An arginine on one of the target's helices offers a positive charge right beside a greasy patch formed by two isoleucines. The target is a Bacillaceae protein annotated as group-specific protein, and the design facing it is a 71-residue minibinder that meets the site with three helices.

Target sequence: MKYETEQALRVKSLAMDVIEELMKDEPCYEARDLKQVSELFARCICDLVNVYTNISEDHQTTLSGTVIKARIGYNTLLKNTSINVRNNKHIEKRD

Starting binder: SSEEKRPEALEEYFVKNPDIFLSVLKKIDKNVSSEEESKEIINALAEAAEKNPNMSKEEVMKIVEEVIKSQ

Backbone model:
């Protein structure tokens, strides 16, 4: 499989992981974290469009950066999961 | 060496410090128009992260500014 295709599919897999995480009923996310995730994935879209249109000349370097952005976005959602669970005694009331 | 060094230290640094990562990206957006200069900035940061994986935001942004100025 072509390296560019592998990296693009890795970005898709990470985006699907984010969708799956956001569809869960249990986790509560801080607005700051959602804002960071939103910016990172908007930047991923810009990268992919630049690759598709050939505005980006070095597709491999661009897609590697796209994977990193997607990884950071997904990790941003996950980093607070155990902290949110420990603090959930107040959150379970769902103000 | 027998194994290529990747910028894994920098990648892990940015995973732990997403706010700093976004600040770097915004600085590049505003000041850098070439892919080669962007790569130069990332390479300088990767080298610094190998030496100090606990860099402050100020240290990171100073490196970025120095590369931008050096042209």
């Amino acid at each position: 499989m072509k390296y560019e295709t592998e990296q693009a599919l890795r970005v898709k897999s990470l985006a699907m992981d984010v969708i799956e995480e956001l569809m869960k009923d249990e986790p509560c996310y801080e607005a700051r974290d959602l804002k960071q995730v939103s910016e990172l994935f908007a930047r991923c879209i810009c990268d992919l469009v630049n690759v598709y249109t050939n505005i980006s000349e070095d597709h491999q370097t661009t897609l590697s950066g796209t994977v990193i952005k997607a990884r950071i976005g997904y990790n941003t959602l996950l980093k607070n999961t155990s902290i949110n669970v420990r603090n959930n005694k107040h959150i379970e009331k769902r103000d | 060496s027998s194994e290529e060094k990747r910028p894994e230290a920098l990648e892990e640094y940015f995973v732990k410090n997403p706010d700093i990562f976004l600040s770097v990206l915004k600085k590049i957006d505003k000041n850098v128009s070439s892919e080669e200069e962007s790569k130069e900035i990332i390479n300088a940061l990767a080298e610094a992260a190998e030496k100090n994986p606990n860099m402050s935001k100020e240290e990171v942004m100073k490196i970025v500014e120095e590369v931008i100025k050096s042209q």

All structures and binding changes here come from a computer's assessment of predicted interfaces, and none is measured. Every swap is made in the binder, on the best design so far.

What does V15->Y/P18->T/L22->S/L25->D do? In helix 1, V15 rests on target N75. In helix 2, P18 meets target Q36, L22 covers target Q36, E39 and L40, and L25 lies against target R43 and K69.

Prediction: The variant comes out far behind the starting design, with no reliable bound arrangement. Trading two leucines for small polar residues probably strips away useful packing, though no single swap can be blamed.

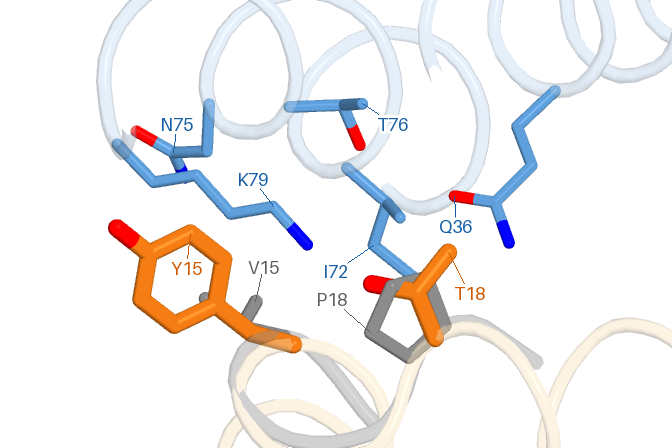
V15->Y and P18->T on the earlier pose near target Q36, I72 and N75, with old side chains gray, new ones orange and target residues blue. Dashes in these pictures mark polar contacts in a single prediction; a bond that most other predictions lack is treated as absent in the text.

What about F14->R alone? This helix 1 phenylalanine only grazes target I72.

Prediction: The predicted effect is strongly negative, and the binder cannot be placed with confidence. So faint a contact hardly explains the loss; the ring may support the binder's own fold, where a charge would fit poorly.

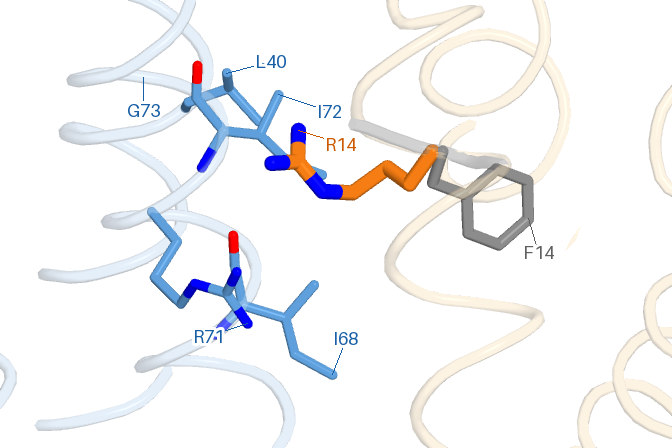
F14->R on the earlier pose, near target I68, R71 and I72.

How does E12->K/F14->L/D19->S/F21->N fare? E12 forms a salt bridge with target R71, while F14 and D19 brush target I72 and Q36, respectively. F21, in helix 2, nestles among target L40, K69 and I72.

Prediction: Predicted affinity is lower, and no dependable pose emerges. Plausible costs include a lysine facing an arginine and a polar amide on a hydrophobic patch.

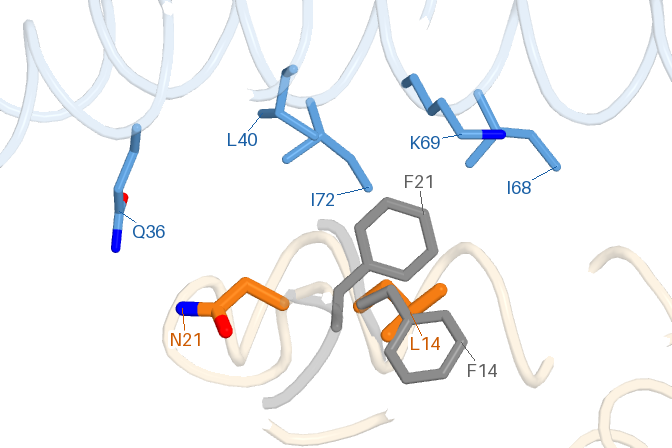
F21->N and F14->L on the earlier pose, near target L40, I68, K69 and I72.

What follows from E12->W/F14->Q/E35->G? E12 pairs with target R71, and F14 skims target I72. In helix 3, E35 hydrogen-bonds to a target loop, at S56 and the backbone of E57 and D58, while sitting near the negative charge of E57.

Prediction: This one falls far behind, without a trustworthy pose. Losing the salt bridge, the ring at 14 or the side chain that reaches the loop could each contribute.

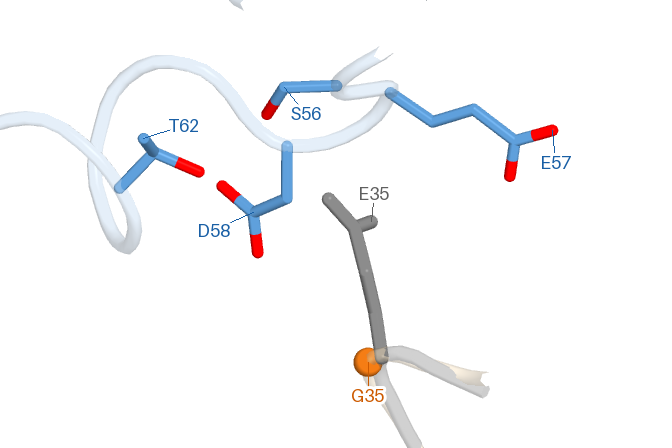
E35->G on the earlier pose, beside target S56, E57 and D58.

Where does E11->Q/P18->R/F21->M/L25->Y land? E11, in helix 1, touches target I68 and pairs with target R71. P18 meets target Q36, while F21 and L25 together cover target L40, R43, K69 and I72.

Prediction: Predicted affinity is much lower, and the binder's placement is uncertain. The larger side chains at 18 and 25 may crowd helix 2 off the surface.

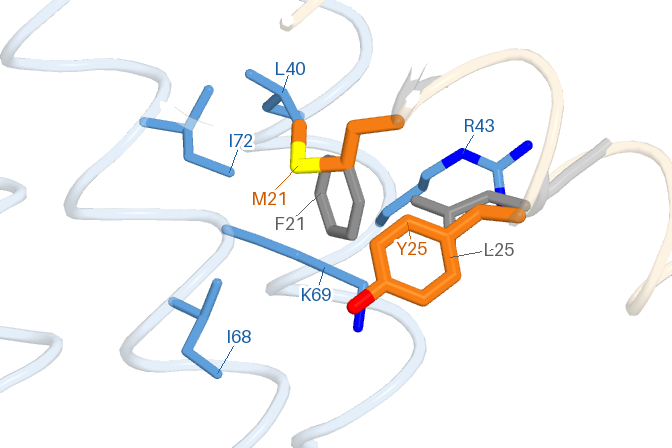
F21->M and L25->Y on the earlier pose, near target L40, R43, K69 and I72.

What happens with P18->D/L22->R/L25->A/E35->N? The three helix 2 residues lie across target Q36, E39, L40, R43 and K69, and E35 holds the target loop around S56.

Prediction: A large negative effect is predicted, with no settled pose. Two new charges and a shortened side chain probably spoil the nonpolar face of helix 2.

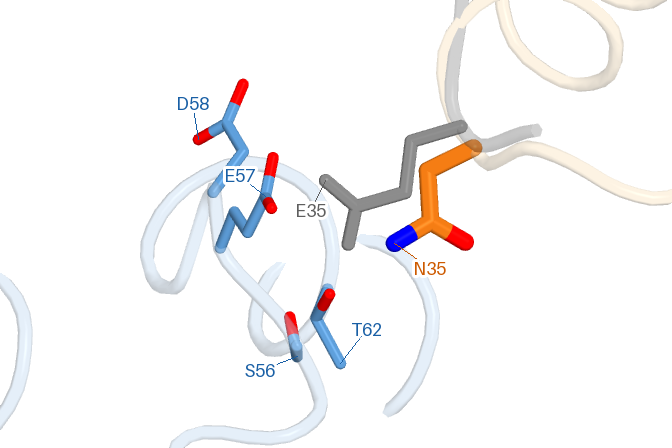
E35->N on the earlier pose, near target S56, E57, D58 and T62.

How about V15->A/P18->E/L22->V/K39->M? V15 touches target N75, and P18 and L22 share target Q36, with L22 also reaching target E39 and L40. In helix 3, K39 lies along target T61 and forms a salt bridge with target D58.

Prediction: The starting design stays far ahead. The variant's contacts cannot be read reliably, but shorter side chains may leave gaps, and methionine cannot replace a charge pair.

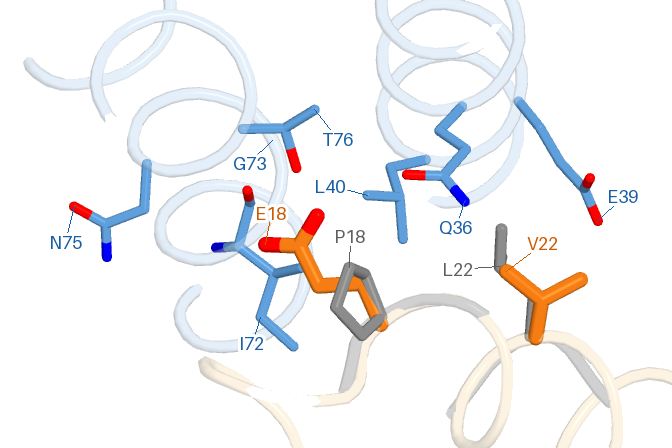
P18->E and L22->V on the earlier pose, near target Q36, E39 and L40.

What does E11->Y do by itself? The glutamate leans on target I68 and pairs with target R71.

Prediction: Predicted affinity is essentially unchanged, and the swap is not kept. The tyrosine lies against target R71, and binder E35 gains a contact with target D58. An aromatic ring beside an arginine may roughly repay the lost salt bridge.

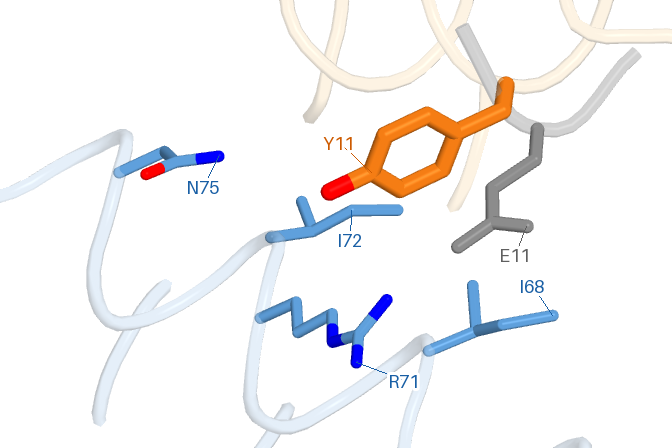
E11->Y with target I68, R71, I72 and N75.

And E11->P/E12->K/L22->V/E35->L? Both helix 1 glutamates pair with target R71, L22 covers target Q36, E39 and L40, and E35 hydrogen-bonds to the target loop.

Prediction: The predicted effect is heavily negative, and no convincing complex forms. Both acidic partners of target R71 are gone, and proline, which lacks a backbone hydrogen-bond donor, may also distort helix 1.

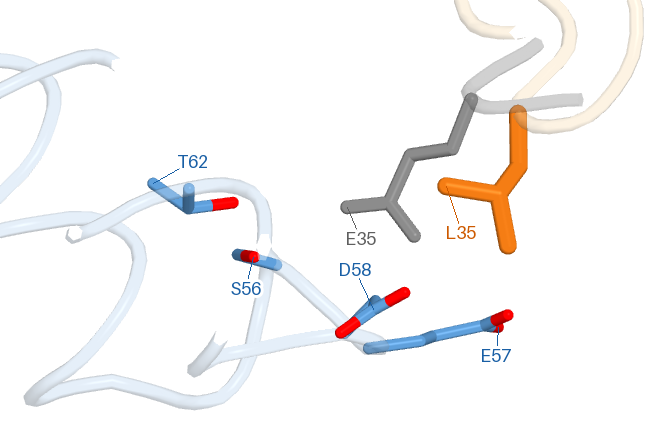
E35->L on the earlier pose, beside target S56, E57 and D58.

What comes of E11->Y/D19->M/L25->E/E35->Y? E11 meets target I68 and R71, D19 grazes target Q36, L25 rests on target R43 and K69, and E35 reaches the target loop.

Prediction: Predicted affinity is far lower, with the pose unresolved. Since E11->Y is neutral alone, suspicion falls on the other swaps, perhaps the charge at 25 or the bulky ring at 35.

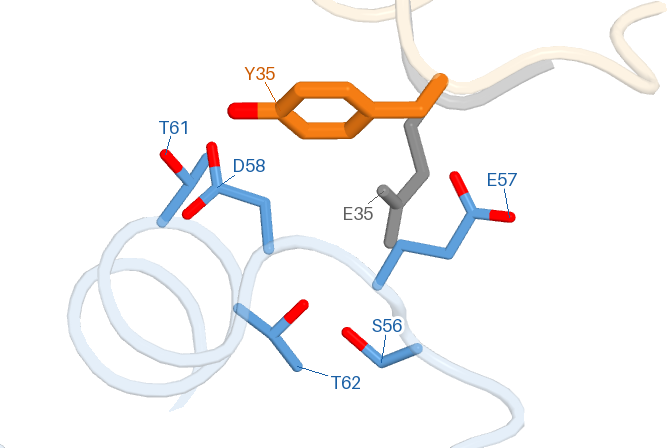
E35->Y on the earlier pose, near target S56, E57, D58 and T61.

How does D19->N/L22->M/E35->Q compare? D19 makes glancing contact with target Q36, L22 covers target Q36, E39 and L40, and E35 bonds to the loop close to target E57.

Prediction: It comes out far ahead and becomes the best design so far. Q35 rests on target S56 and hydrogen-bonds to the backbone of target I55 and E57. M22 touches target L40, and N19 has no lasting partner. The whole binder shifts, bringing its R6, E11 and F14 to target Y3, R10 and I68, respectively, while its V15, F21 and K26 let go of target N75, L40 and E39. Shedding negative charge or gaining a flexible methionine may allow this new seating, but the swaps are not tested separately here.

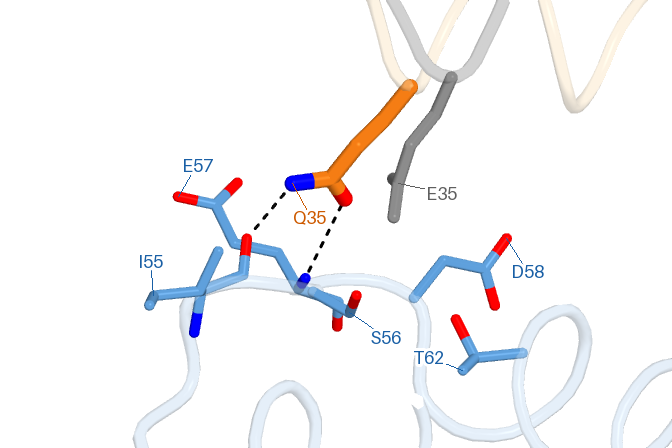
E35->Q with target I55, S56, E57 and D58.

What is the effect of E3->K/F21->L/K30->E/K39->N? Binder E3 and K30 have no steady partners. F21 now sits on target I68, K69 and I72, and K39 pairs with target D58.

Prediction: The predicted effect is positive, so all four swaps carry forward. L21 keeps the ring's partners, while N39 touches target T61 and hydrogen-bonds to target T62. K3 and E30 remain free. Binder L10, E11 and I42 gain packing against target I68, R71 and T61, respectively, though Q35 loses its bond to target I55. Smaller side chains at 21 and 39 may let the helices settle closer.

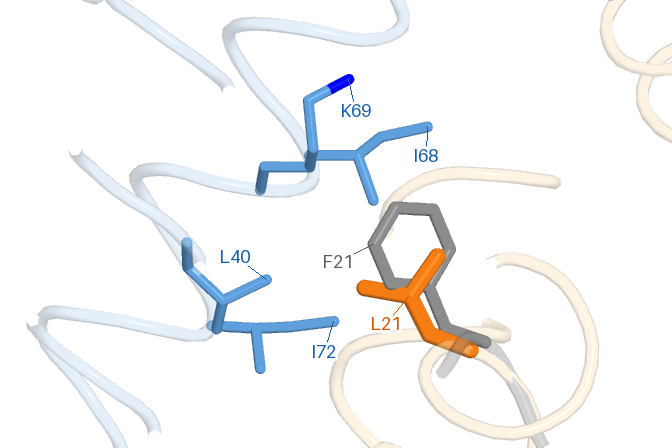
F21->L with target L40, I68, K69 and I72.

Where does P7->T/P18->A/L21->I leave things? P7, in helix 1, has no regular contact with the target. P18 now touches target I72, and L21 spans target I68, K69 and I72.

Prediction: The two designs are about level, and these swaps are dropped. T7 reaches target S64, A18 keeps target I72, and I21 loses target K69. Binder K3 also engages target D58, Q60 and T61, so gains and losses may cancel.

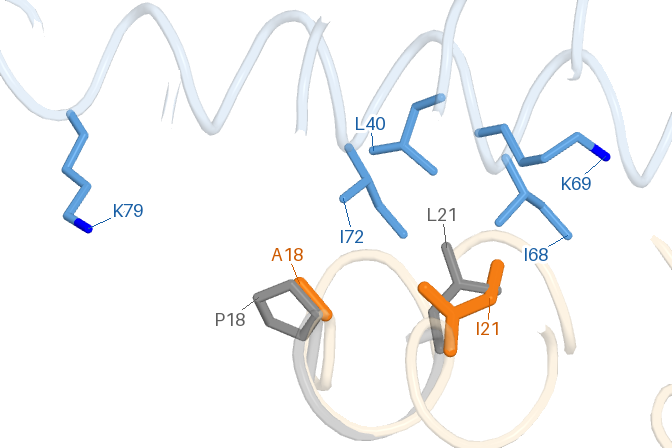
L21->I and P18->A with target L40, I68, K69 and I72.

What about E12->W/P18->I/N39->S? E12 pairs with target R71, P18 rests on target I72, and N39 engages target T61 and T62.

Prediction: Predicted affinity is much lower. In a shifted pose, W12 lies on target N75, I18 meets target Q36 and T76, and S39 scarcely reaches target T61. Binder F14 and V15 pick up target I72, but L10 and F14 leave target I68, and E11 loses target R10. The bulkier residues may push helix 1 out of its seat.

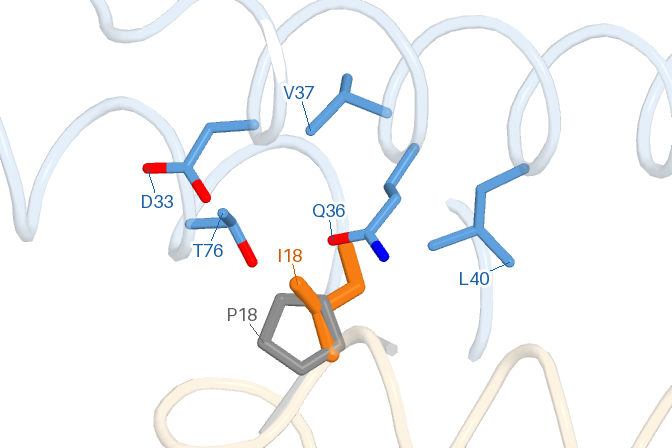
P18->I near target Q36, L40 and T76, with the old binder laid onto the new pose.

What does P7->L do alone? The proline holds no steady contact with the target.

Prediction: Predicted affinity is higher, making this the best design so far. L7 settles against target Q60 and S64. Nearby, binder K3 forms a salt bridge with target D58 and a hydrogen bond with target T61, and E4 meets target Y3. Leucine probably helps through its longer reach, and may also steady the start of helix 1.

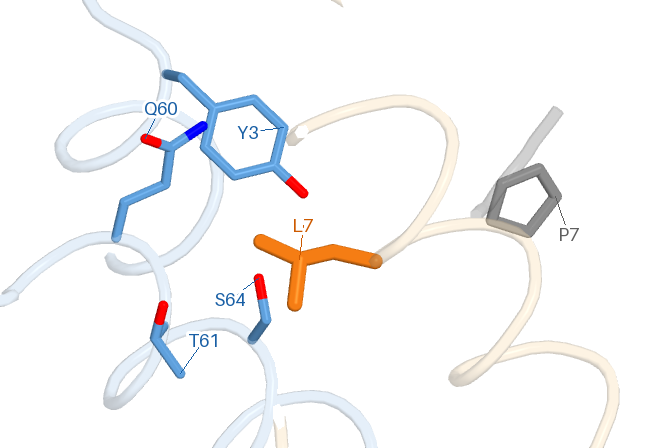
P7->L near target Y3, Q60, T61 and S64, with the old binder laid onto the new pose.

What happens when Q35->E restores the original residue? The glutamine now hydrogen-bonds to target N50 and T62 and leans on target S56 and T62.

Prediction: There is no clear predicted change, and Q35 stays. Glutamate keeps both hydrogen-bond partners but sits near the like charge of target D47. Binder N43 gains a bond to target D58, while L25 loses target K69. In this setting the charge at 35 seems to matter little, a caution against crediting the earlier jump to E35->Q alone.

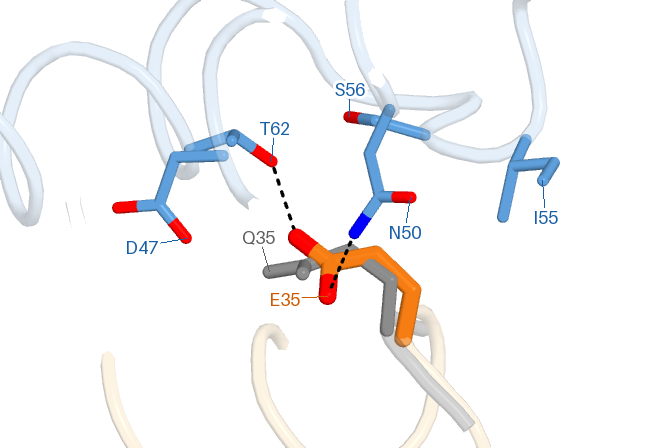
Q35->E with target D47, N50, S56 and T62.

How does E4->N/L21->M/Q35->M fare? E4 touches target Y3, L21 covers target I68, K69 and I72, and Q35 engages target N50, S56 and T62.

Prediction: It roughly ties with the best design so far and is not kept. N4 retains target Y3 and adds a hydrogen bond to target Q60. M21 loses target K69, binder L10 leaves target I68, and M35 lies against target N50, I55 and S56. Packing at 35 may stand in for hydrogen bonds, although the other swaps could mask a cost.

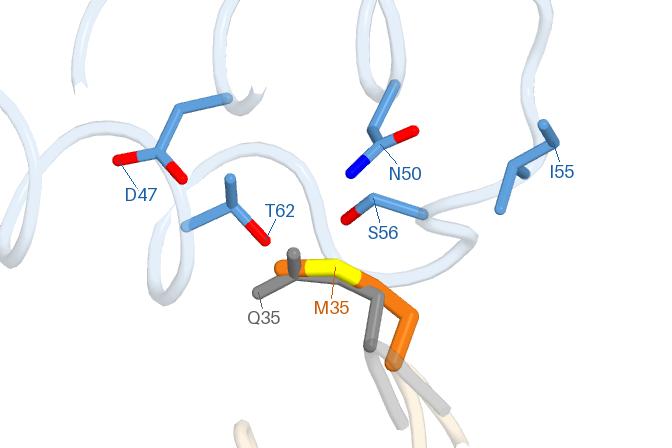
Q35->M with target N50, I55, S56 and T62.

The best design overall carries E3->K/P7->L/D19->N/F21->L/L22->M/K30->E/E35->Q/K39->N. Its interface is confidently modelled, and its predicted affinity is far higher than the starting design's.

Final binder: SSKEKRLEALEEYFVKNPNILMSVLKKIDENVSSQEESNEIINALAEAAEKNPNMSKEEVMKIVEEVIKSQ

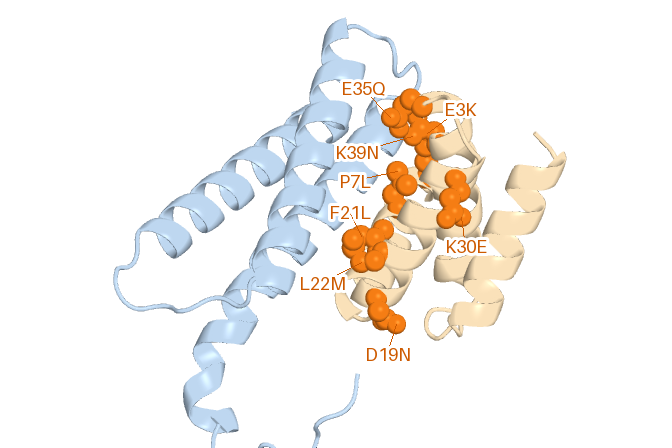
The whole final complex, with the target pale blue, the binder pale orange and side chains that differ from the start as orange spheres.

The predictions favor a hydrophobic center, with binder L10, F14, P18 and L21 around target I68 and I72, M22 on target L40, and L25 along target R43 and K69. Leucine suffices at 21, and isoleucine and methionine appear tolerated. The clearest single-swap evidence supports leucine over proline at 7, facing target Q60 and S64, and phenylalanine over arginine at 14.

Around that center, the favored design matches charges: binder E11 and E12 face target R71, E11 also reaches target R10, D29 faces target R43, and K3 faces target D58. Helix 3 supplies amides at 35, 39 and 43 for target N50, T61 and T62, although 35 also accepts glutamate and, alongside other swaps, methionine.

The predictions disfavor charged or small polar residues in the hydrophobic center, shortened side chains at 22 and 25, larger ones at 18, and loss of the acid at 12. Apart from arginine at 14, those warnings come from combined swaps, so they are best treated as patterns whose individual parts remain untested.